# Tuning a two-helix minibinder against a Francisella sensor histidine kinase

The starting design was a 66-residue minibinder that laid two helices against a sensor histidine kinase from Francisella hispaniensis, or possibly one domain of that protein. All structures and binding changes described here came from computer prediction, not experiment.

Target sequence: MIENKYPDNSLILKYFDDIEYLFSQISNYNKKCNKKVEATKTDIVNFVECLCEDYEVYDCVNFSSSIEEGIVYIQIKEMKRAFSNIINNAIKYAGCVDIFISRKEYIEVTFTDTGPGIKKTDLNKIWQPFFRSDVARNSDIPGTGLGLCIVKKIFEANNVQVFIENNKPCGLKVTAKFKVQT

Starting binder: SNEEFMRAYREQKAQYRSYMRQYAEAQEQLAQAENREERERVMQQLQQILQGLEPLNKAALELLLQ

The binder's first helix ran along a target helix bearing Phe16, Ile19, Phe23 and Ile26. Its second helix covered target Ile12, Tyr15 and Leu22 and reached the loop carrying Pro129 and Phe130. A script chose the changes, and each step was compared with the baseline, the best design up to that point.

## 1. p.Tyr9Lys and p.Gln47His

Binder Tyr9 lay against target Phe23 and Ile26 and hydrogen-bonded to the Phe23 backbone, while binder Gln47 touched target Pro7. Predicted affinity fell sharply, and the variant could not be placed reliably. Trading an aromatic ring for a charge beside hydrophobic residues was a plausible cause, but the histidine may have contributed.

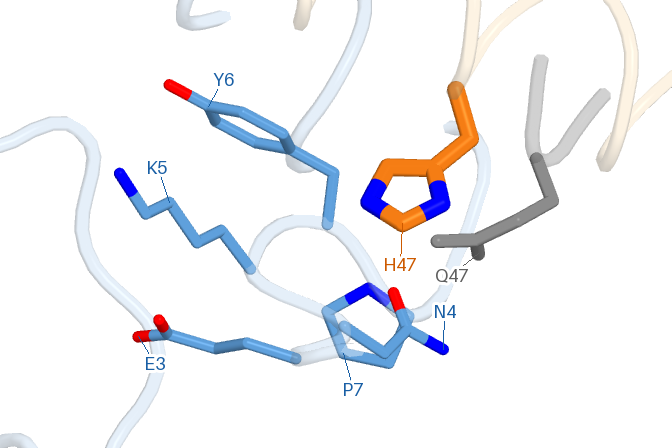
The p.Gln47His change near target Tyr6 and Pro7, with the old side chain gray, the new one orange and target residues blue. Dashes in these pictures mark polar contacts in a single prediction; the description keeps to bonds found in a majority of the models.

## 2. p.Gln27Ser and p.Leu56Met

Binder Gln27 hydrogen-bonded to target Asn9, and binder Leu56 rested on target Ile19. The modelled interaction got weaker, with no dependable pose. Serine may have been too short for the hydrogen bond, or flexible methionine a poorer fit.

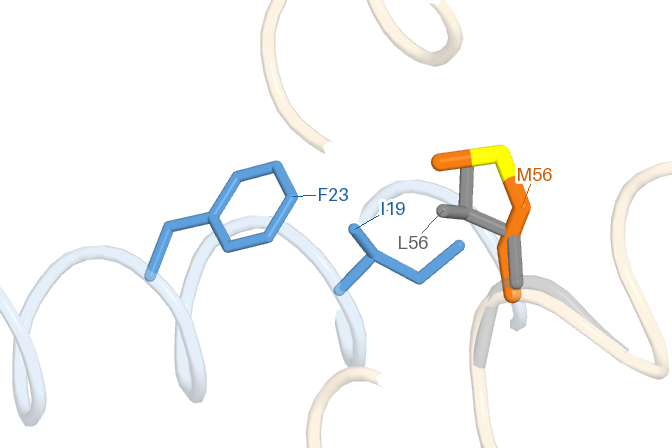
The p.Leu56Met change beside target Ile19 and Phe23.

## 3. p.Asn57Leu and p.Leu64Tyr

Binder Asn57 sat among target Tyr15, Ile19 and Leu146, and binder Leu64 met target Gln25, Ile26 and Lys153. Predicted affinity was higher, and both changes entered the baseline.

Leu57 kept the asparagine's partners and added target Asp18, Phe130 and Thr144. Tyr64 touched target Leu22, Gln25 and Ile26. Leucine probably suited its largely hydrophobic surroundings better than an amide, which is costly to strip of water, although the gain could not be assigned to either change alone.

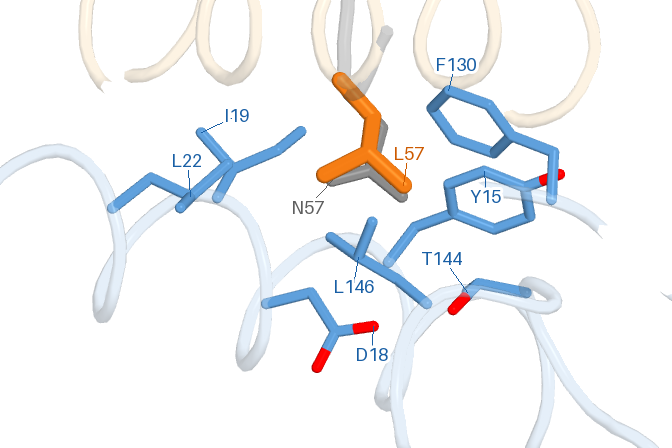
The p.Asn57Leu change among target Tyr15, Ile19, Phe130 and Leu146.

## 4. p.Leu61Ala

Binder Leu61 contacted target Leu22, Pro129, Phe130 and Leu146. With alanine, the modelled interaction got stronger, and this became the baseline. Ala61 retained only Phe130 and Leu146, while binder Leu65 picked up target Pro129 and Cys149. Leucine's branched shape may have fitted awkwardly, but the contacts did not fully explain the gain.

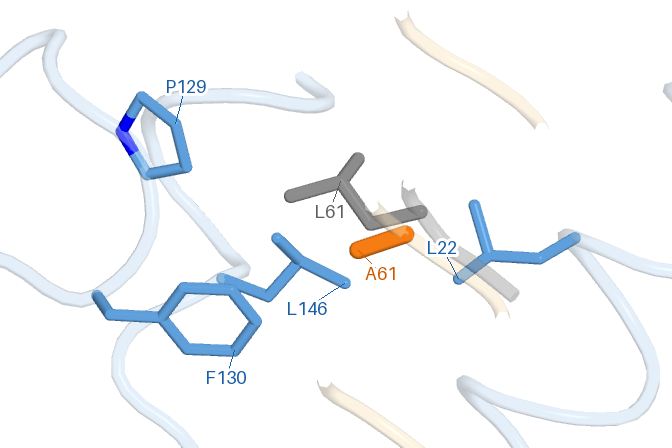
The p.Leu61Ala change near target Leu22, Pro129, Phe130 and Leu146.

## 5. p.Tyr64Phe

In this baseline, binder Tyr64 lay against target Leu22, Gln25, Ile26 and Lys153. Removing its hydroxyl left predicted affinity about the same, and tyrosine stayed. Phenylalanine kept the same partners, suggesting that the hydroxyl added little. Elsewhere, a hydrogen bond from binder Tyr23 to target Asn9 disappeared.

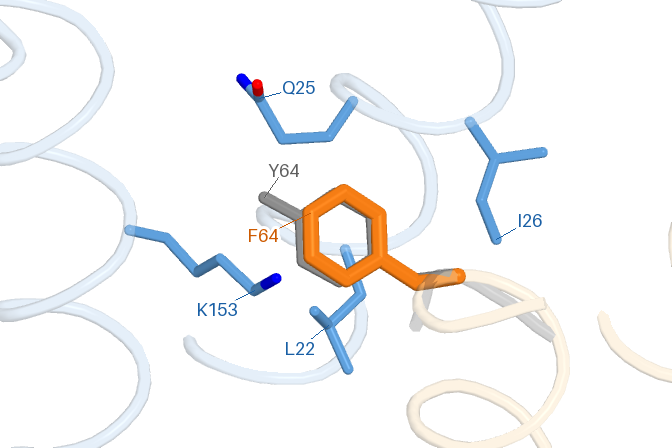
The p.Tyr64Phe change beside target Leu22, Gln25, Ile26 and Lys153.

## 6. p.Tyr23Ile

Binder Tyr23 covered target Ile12, Leu13 and Phe16 and hydrogen-bonded to target Asn9. The modelled interaction got much weaker, and no convincing pose emerged. Because step 5 had lost that hydrogen bond at little cost, the ring was probably the more important loss: short, branched isoleucine could hardly span the same patch.

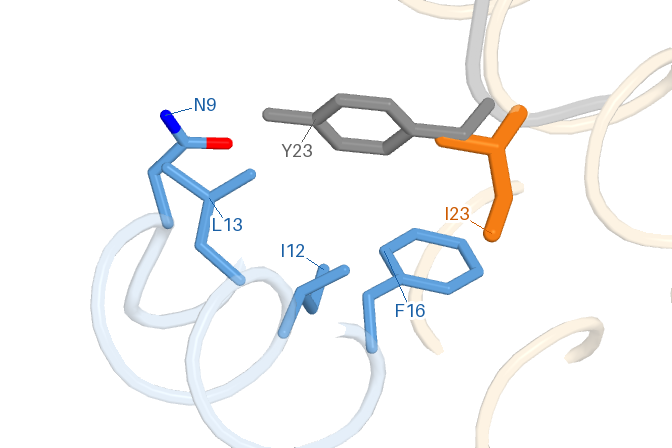
The p.Tyr23Ile variant laid onto the earlier pose, near target Asn9, Ile12, Leu13 and Phe16.

## 7. p.Gln12Asn

Binder Gln12 touched target Phe23. Shortening it barely moved predicted affinity, so the baseline stood. Asparagine still reached Phe23, which may explain the tolerance, although the hydrogen bond from binder Tyr9 and some peripheral contacts dropped away.

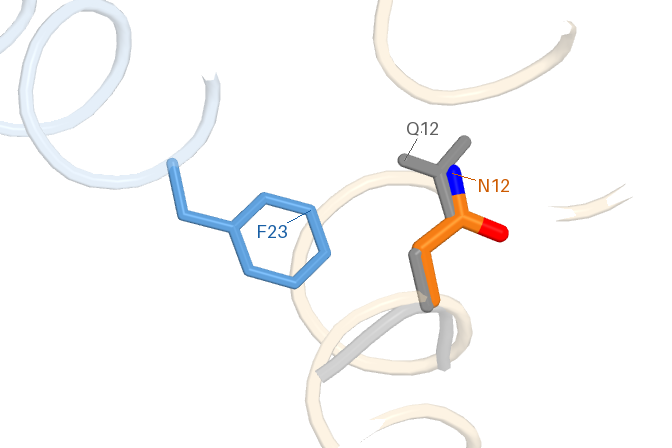
The p.Gln12Asn change beside target Phe23.

## 8. p.Met43Tyr

Binder Met43 leaned on target Tyr6. The modelled interaction was essentially unchanged, and methionine remained. Tyrosine added target Ile2 while binder Phe5 lost target Asn30, so extra contact at this edge apparently brought no net benefit.

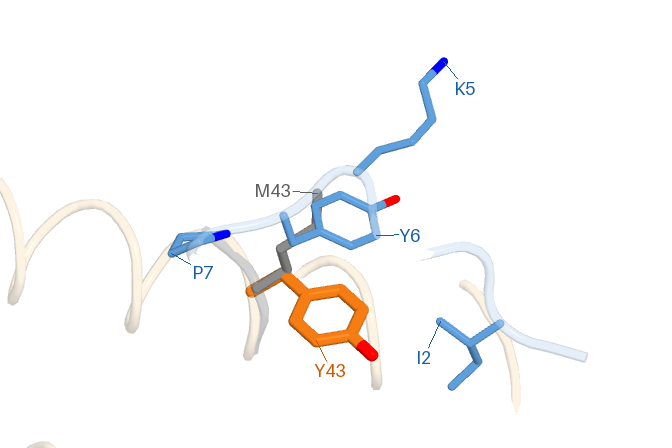
The p.Met43Tyr change near target Ile2, Lys5, Tyr6 and Pro7.

## 9. p.Leu30Gln and p.Leu53Ala

Binder Leu30 had no consistent target partner, whereas binder Leu53 nestled against target Tyr15 and Phe16. Predicted affinity was far lower. Gln30 only grazed target Asn9, Ala53 lost Phe16, and binder Tyr9 and Tyr23 lost their hydrogen bonds. Alanine probably left a gap in the interface, though losing Leu30 might also have loosened the binder's own fold.

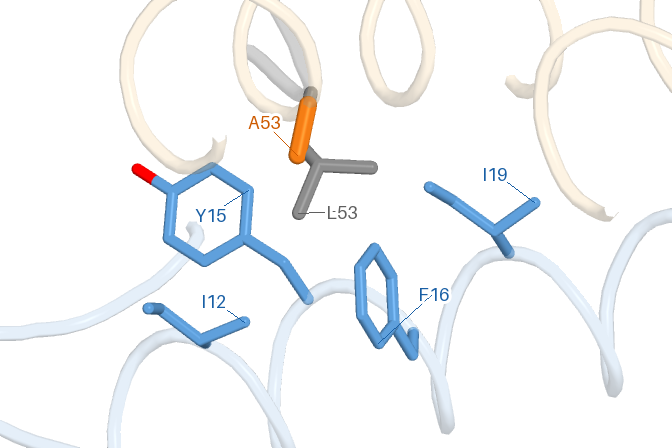
The p.Leu53Ala change among target Ile12, Tyr15, Phe16 and Ile19.

## 10. p.Val42Ala

Binder Val42 made no regular contact with the target. Predicted affinity held roughly level, and the change was not kept. Alanine likewise stayed clear of the target, consistent with a position outside the interface.

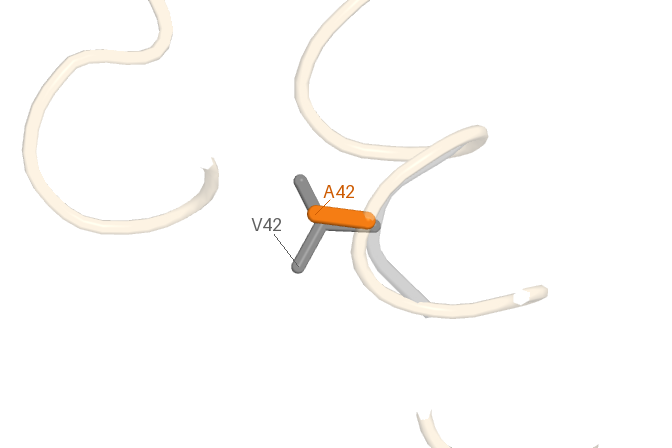
The p.Val42Ala change, with no target residue close enough to draw.

## 11. p.Leu53Tyr and p.Leu57Ile

Both binder leucines touched target Tyr15; Leu53 also met Phe16, and Leu57 the pocket around Ile19, Phe130 and Leu146. Replacing them made the modelled interaction much weaker and left the pose uncertain. Tyrosine may have been too bulky, or isoleucine, which branches next to the backbone, the wrong shape.

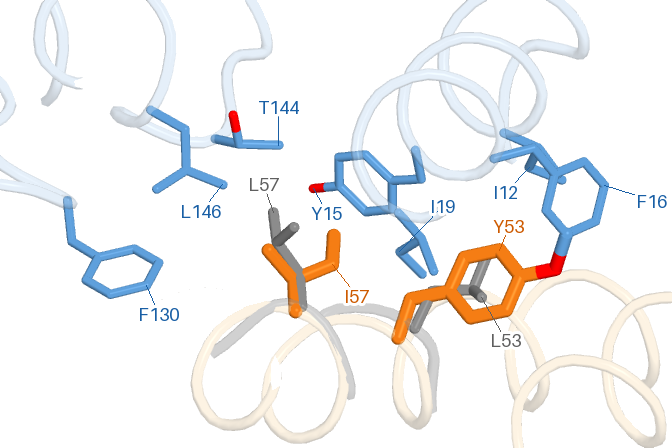
The p.Leu53Tyr and p.Leu57Ile changes near target Tyr15, Phe16, Ile19 and Phe130.

## 12. p.Leu65Met

Binder Leu65 touched target Pro129, Cys149 and Lys153. Little happened to predicted affinity, and leucine was retained. Methionine kept only Pro129, suggesting that the other contacts from this helix end counted for little.

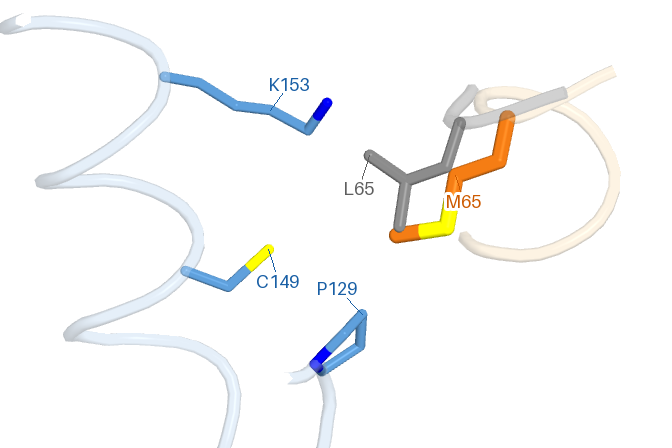
The p.Leu65Met change near target Pro129, Cys149 and Lys153.

## 13. p.Ala61Trp

Binder Ala61 touched target Phe130 and Leu146. Predicted affinity rose, and tryptophan joined the baseline.

Trp61 kept both partners and added target Leu22, Pro129, Cys149 and Lys153. Binder Leu65 gave up Pro129 and Cys149, and binder Tyr23 lost its hydrogen bond. Since alanine had outperformed leucine, size alone could not explain this position. A broad, flat ring probably matched the surface in a way that branched leucine did not.

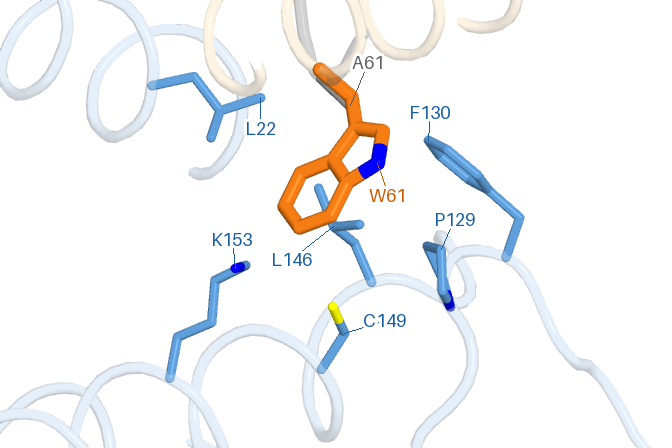
The p.Ala61Trp change among target Leu22, Pro129, Phe130, Leu146, Cys149 and Lys153.

## 14. p.Tyr64Phe

Binder Tyr64, now a helical turn from Trp61, still met target Leu22, Gln25, Ile26 and Lys153. The modelled interaction stayed about as strong, and the baseline kept tyrosine. Phenylalanine preserved those contacts, again implying a dispensable hydroxyl.

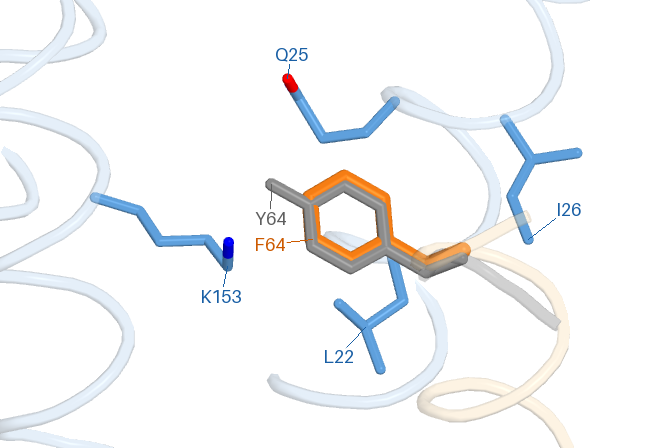
The p.Tyr64Phe change against target Leu22, Gln25, Ile26 and Lys153.

## 15. p.Lys13Arg

Binder Lys13 lay alongside target Phe23. Arginine gave similar predicted affinity and was not carried forward. It held the same contact, presumably because both long, positive side chains can rest against a ring.

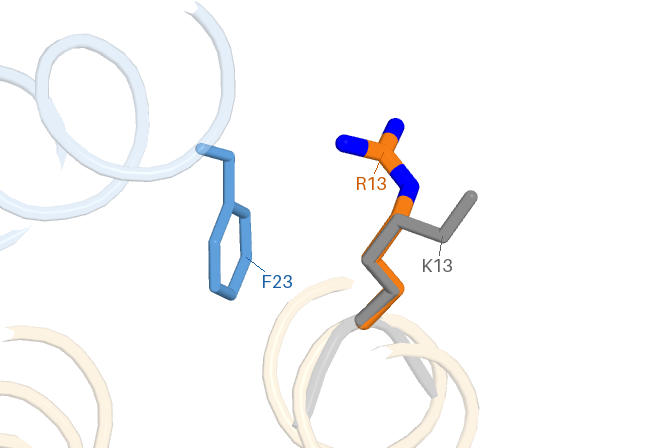
The p.Lys13Arg change beside target Phe23.

## 16. p.Leu57Val

Binder Leu57 contacted target Tyr15, Asp18, Ile19, Phe130, Thr144 and Leu146. With valine, predicted affinity was lower. The binder shifted: Val57 met target Ile19, Phe23, Pro129 and Phe130, and binder Tyr9 lost its hold on Phe23. Valine probably lacked the reach and shape to seat the helix, and its early branching echoed the isoleucine of step 11.

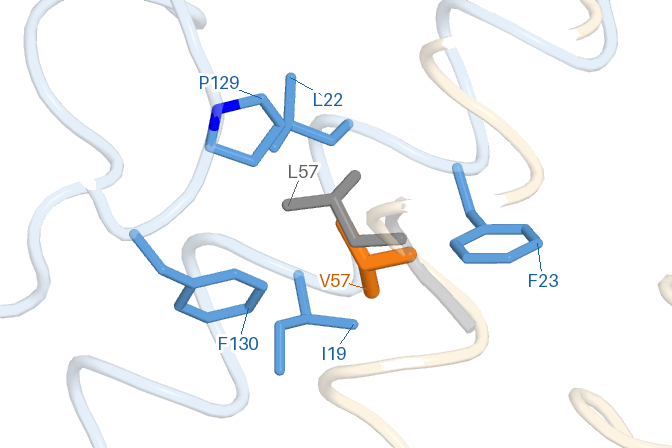
The p.Leu57Val change, with the old binder laid onto the new pose, near target Ile19, Phe23, Pro129 and Phe130.

## 17. p.Met20Gln

Binder Met20 rested on target Phe16. The modelled interaction hardly changed, so the baseline stood. Glutamine kept that contact, and binder Tyr16 gained a hydrogen bond to the target Phe16 backbone. A polar side chain of similar length apparently served equally well.

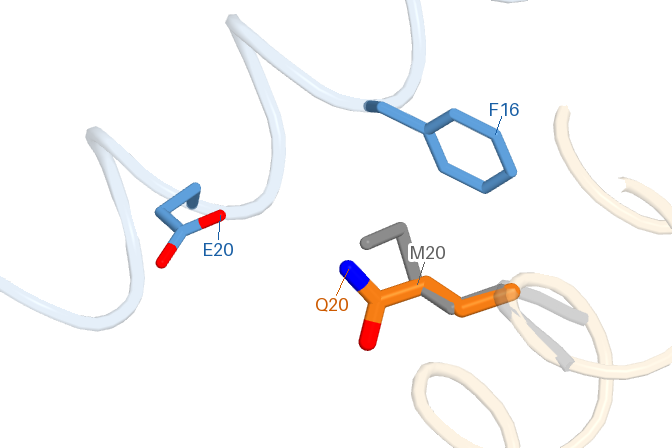
The p.Met20Gln change near target Phe16 and Glu20.

## The final design and what the target wants

The best design came from step 13 and carried p.Asn57Leu, p.Leu61Trp and p.Leu64Tyr. Its interface was confidently modelled, and its predicted affinity was far higher than the starting design's.

Final binder: SNEEFMRAYREQKAQYRSYMRQYAEAQEQLAQAENREERERVMQQLQQILQGLEPLLKAAWELYLQ

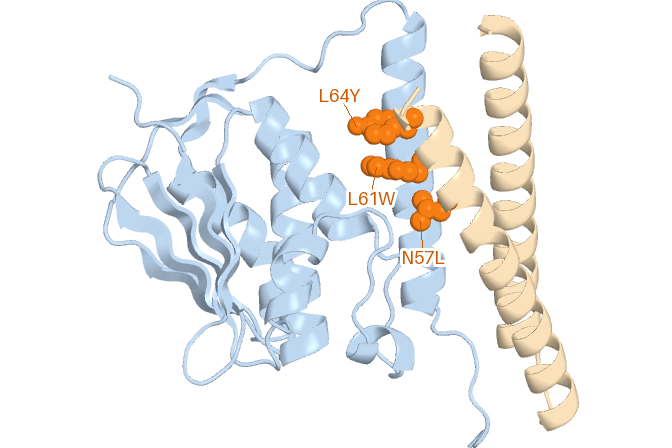
The final complex, with the target pale blue, the binder pale orange and side chains that differ from the start shown as orange spheres.

The predictions favored well-shaped hydrophobic side chains near the end of the binder's second helix. That meant leucine at 57 between target Tyr15, Ile19, Phe130 and Leu146, and tryptophan at 61 spanning target Leu22, Pro129 and Cys149. At 64, tyrosine or phenylalanine served equally against target Gln25 and Ile26, though their advantage over leucine was never isolated.

They also favored keeping binder Tyr23 over target Ile12, Leu13 and Phe16. With less certainty, because the changes came in pairs, they supported retaining binder Leu53, Tyr9, Gln27 and Leu56. Binder positions 12, 13, 20, 42, 43 and 65 tolerated the replacements tried, without gain.

The predictions argued against losing the ring at binder position 23, placing short or early-branching side chains at 57, leaving leucine at 61 and, more tentatively, shrinking or enlarging Leu53.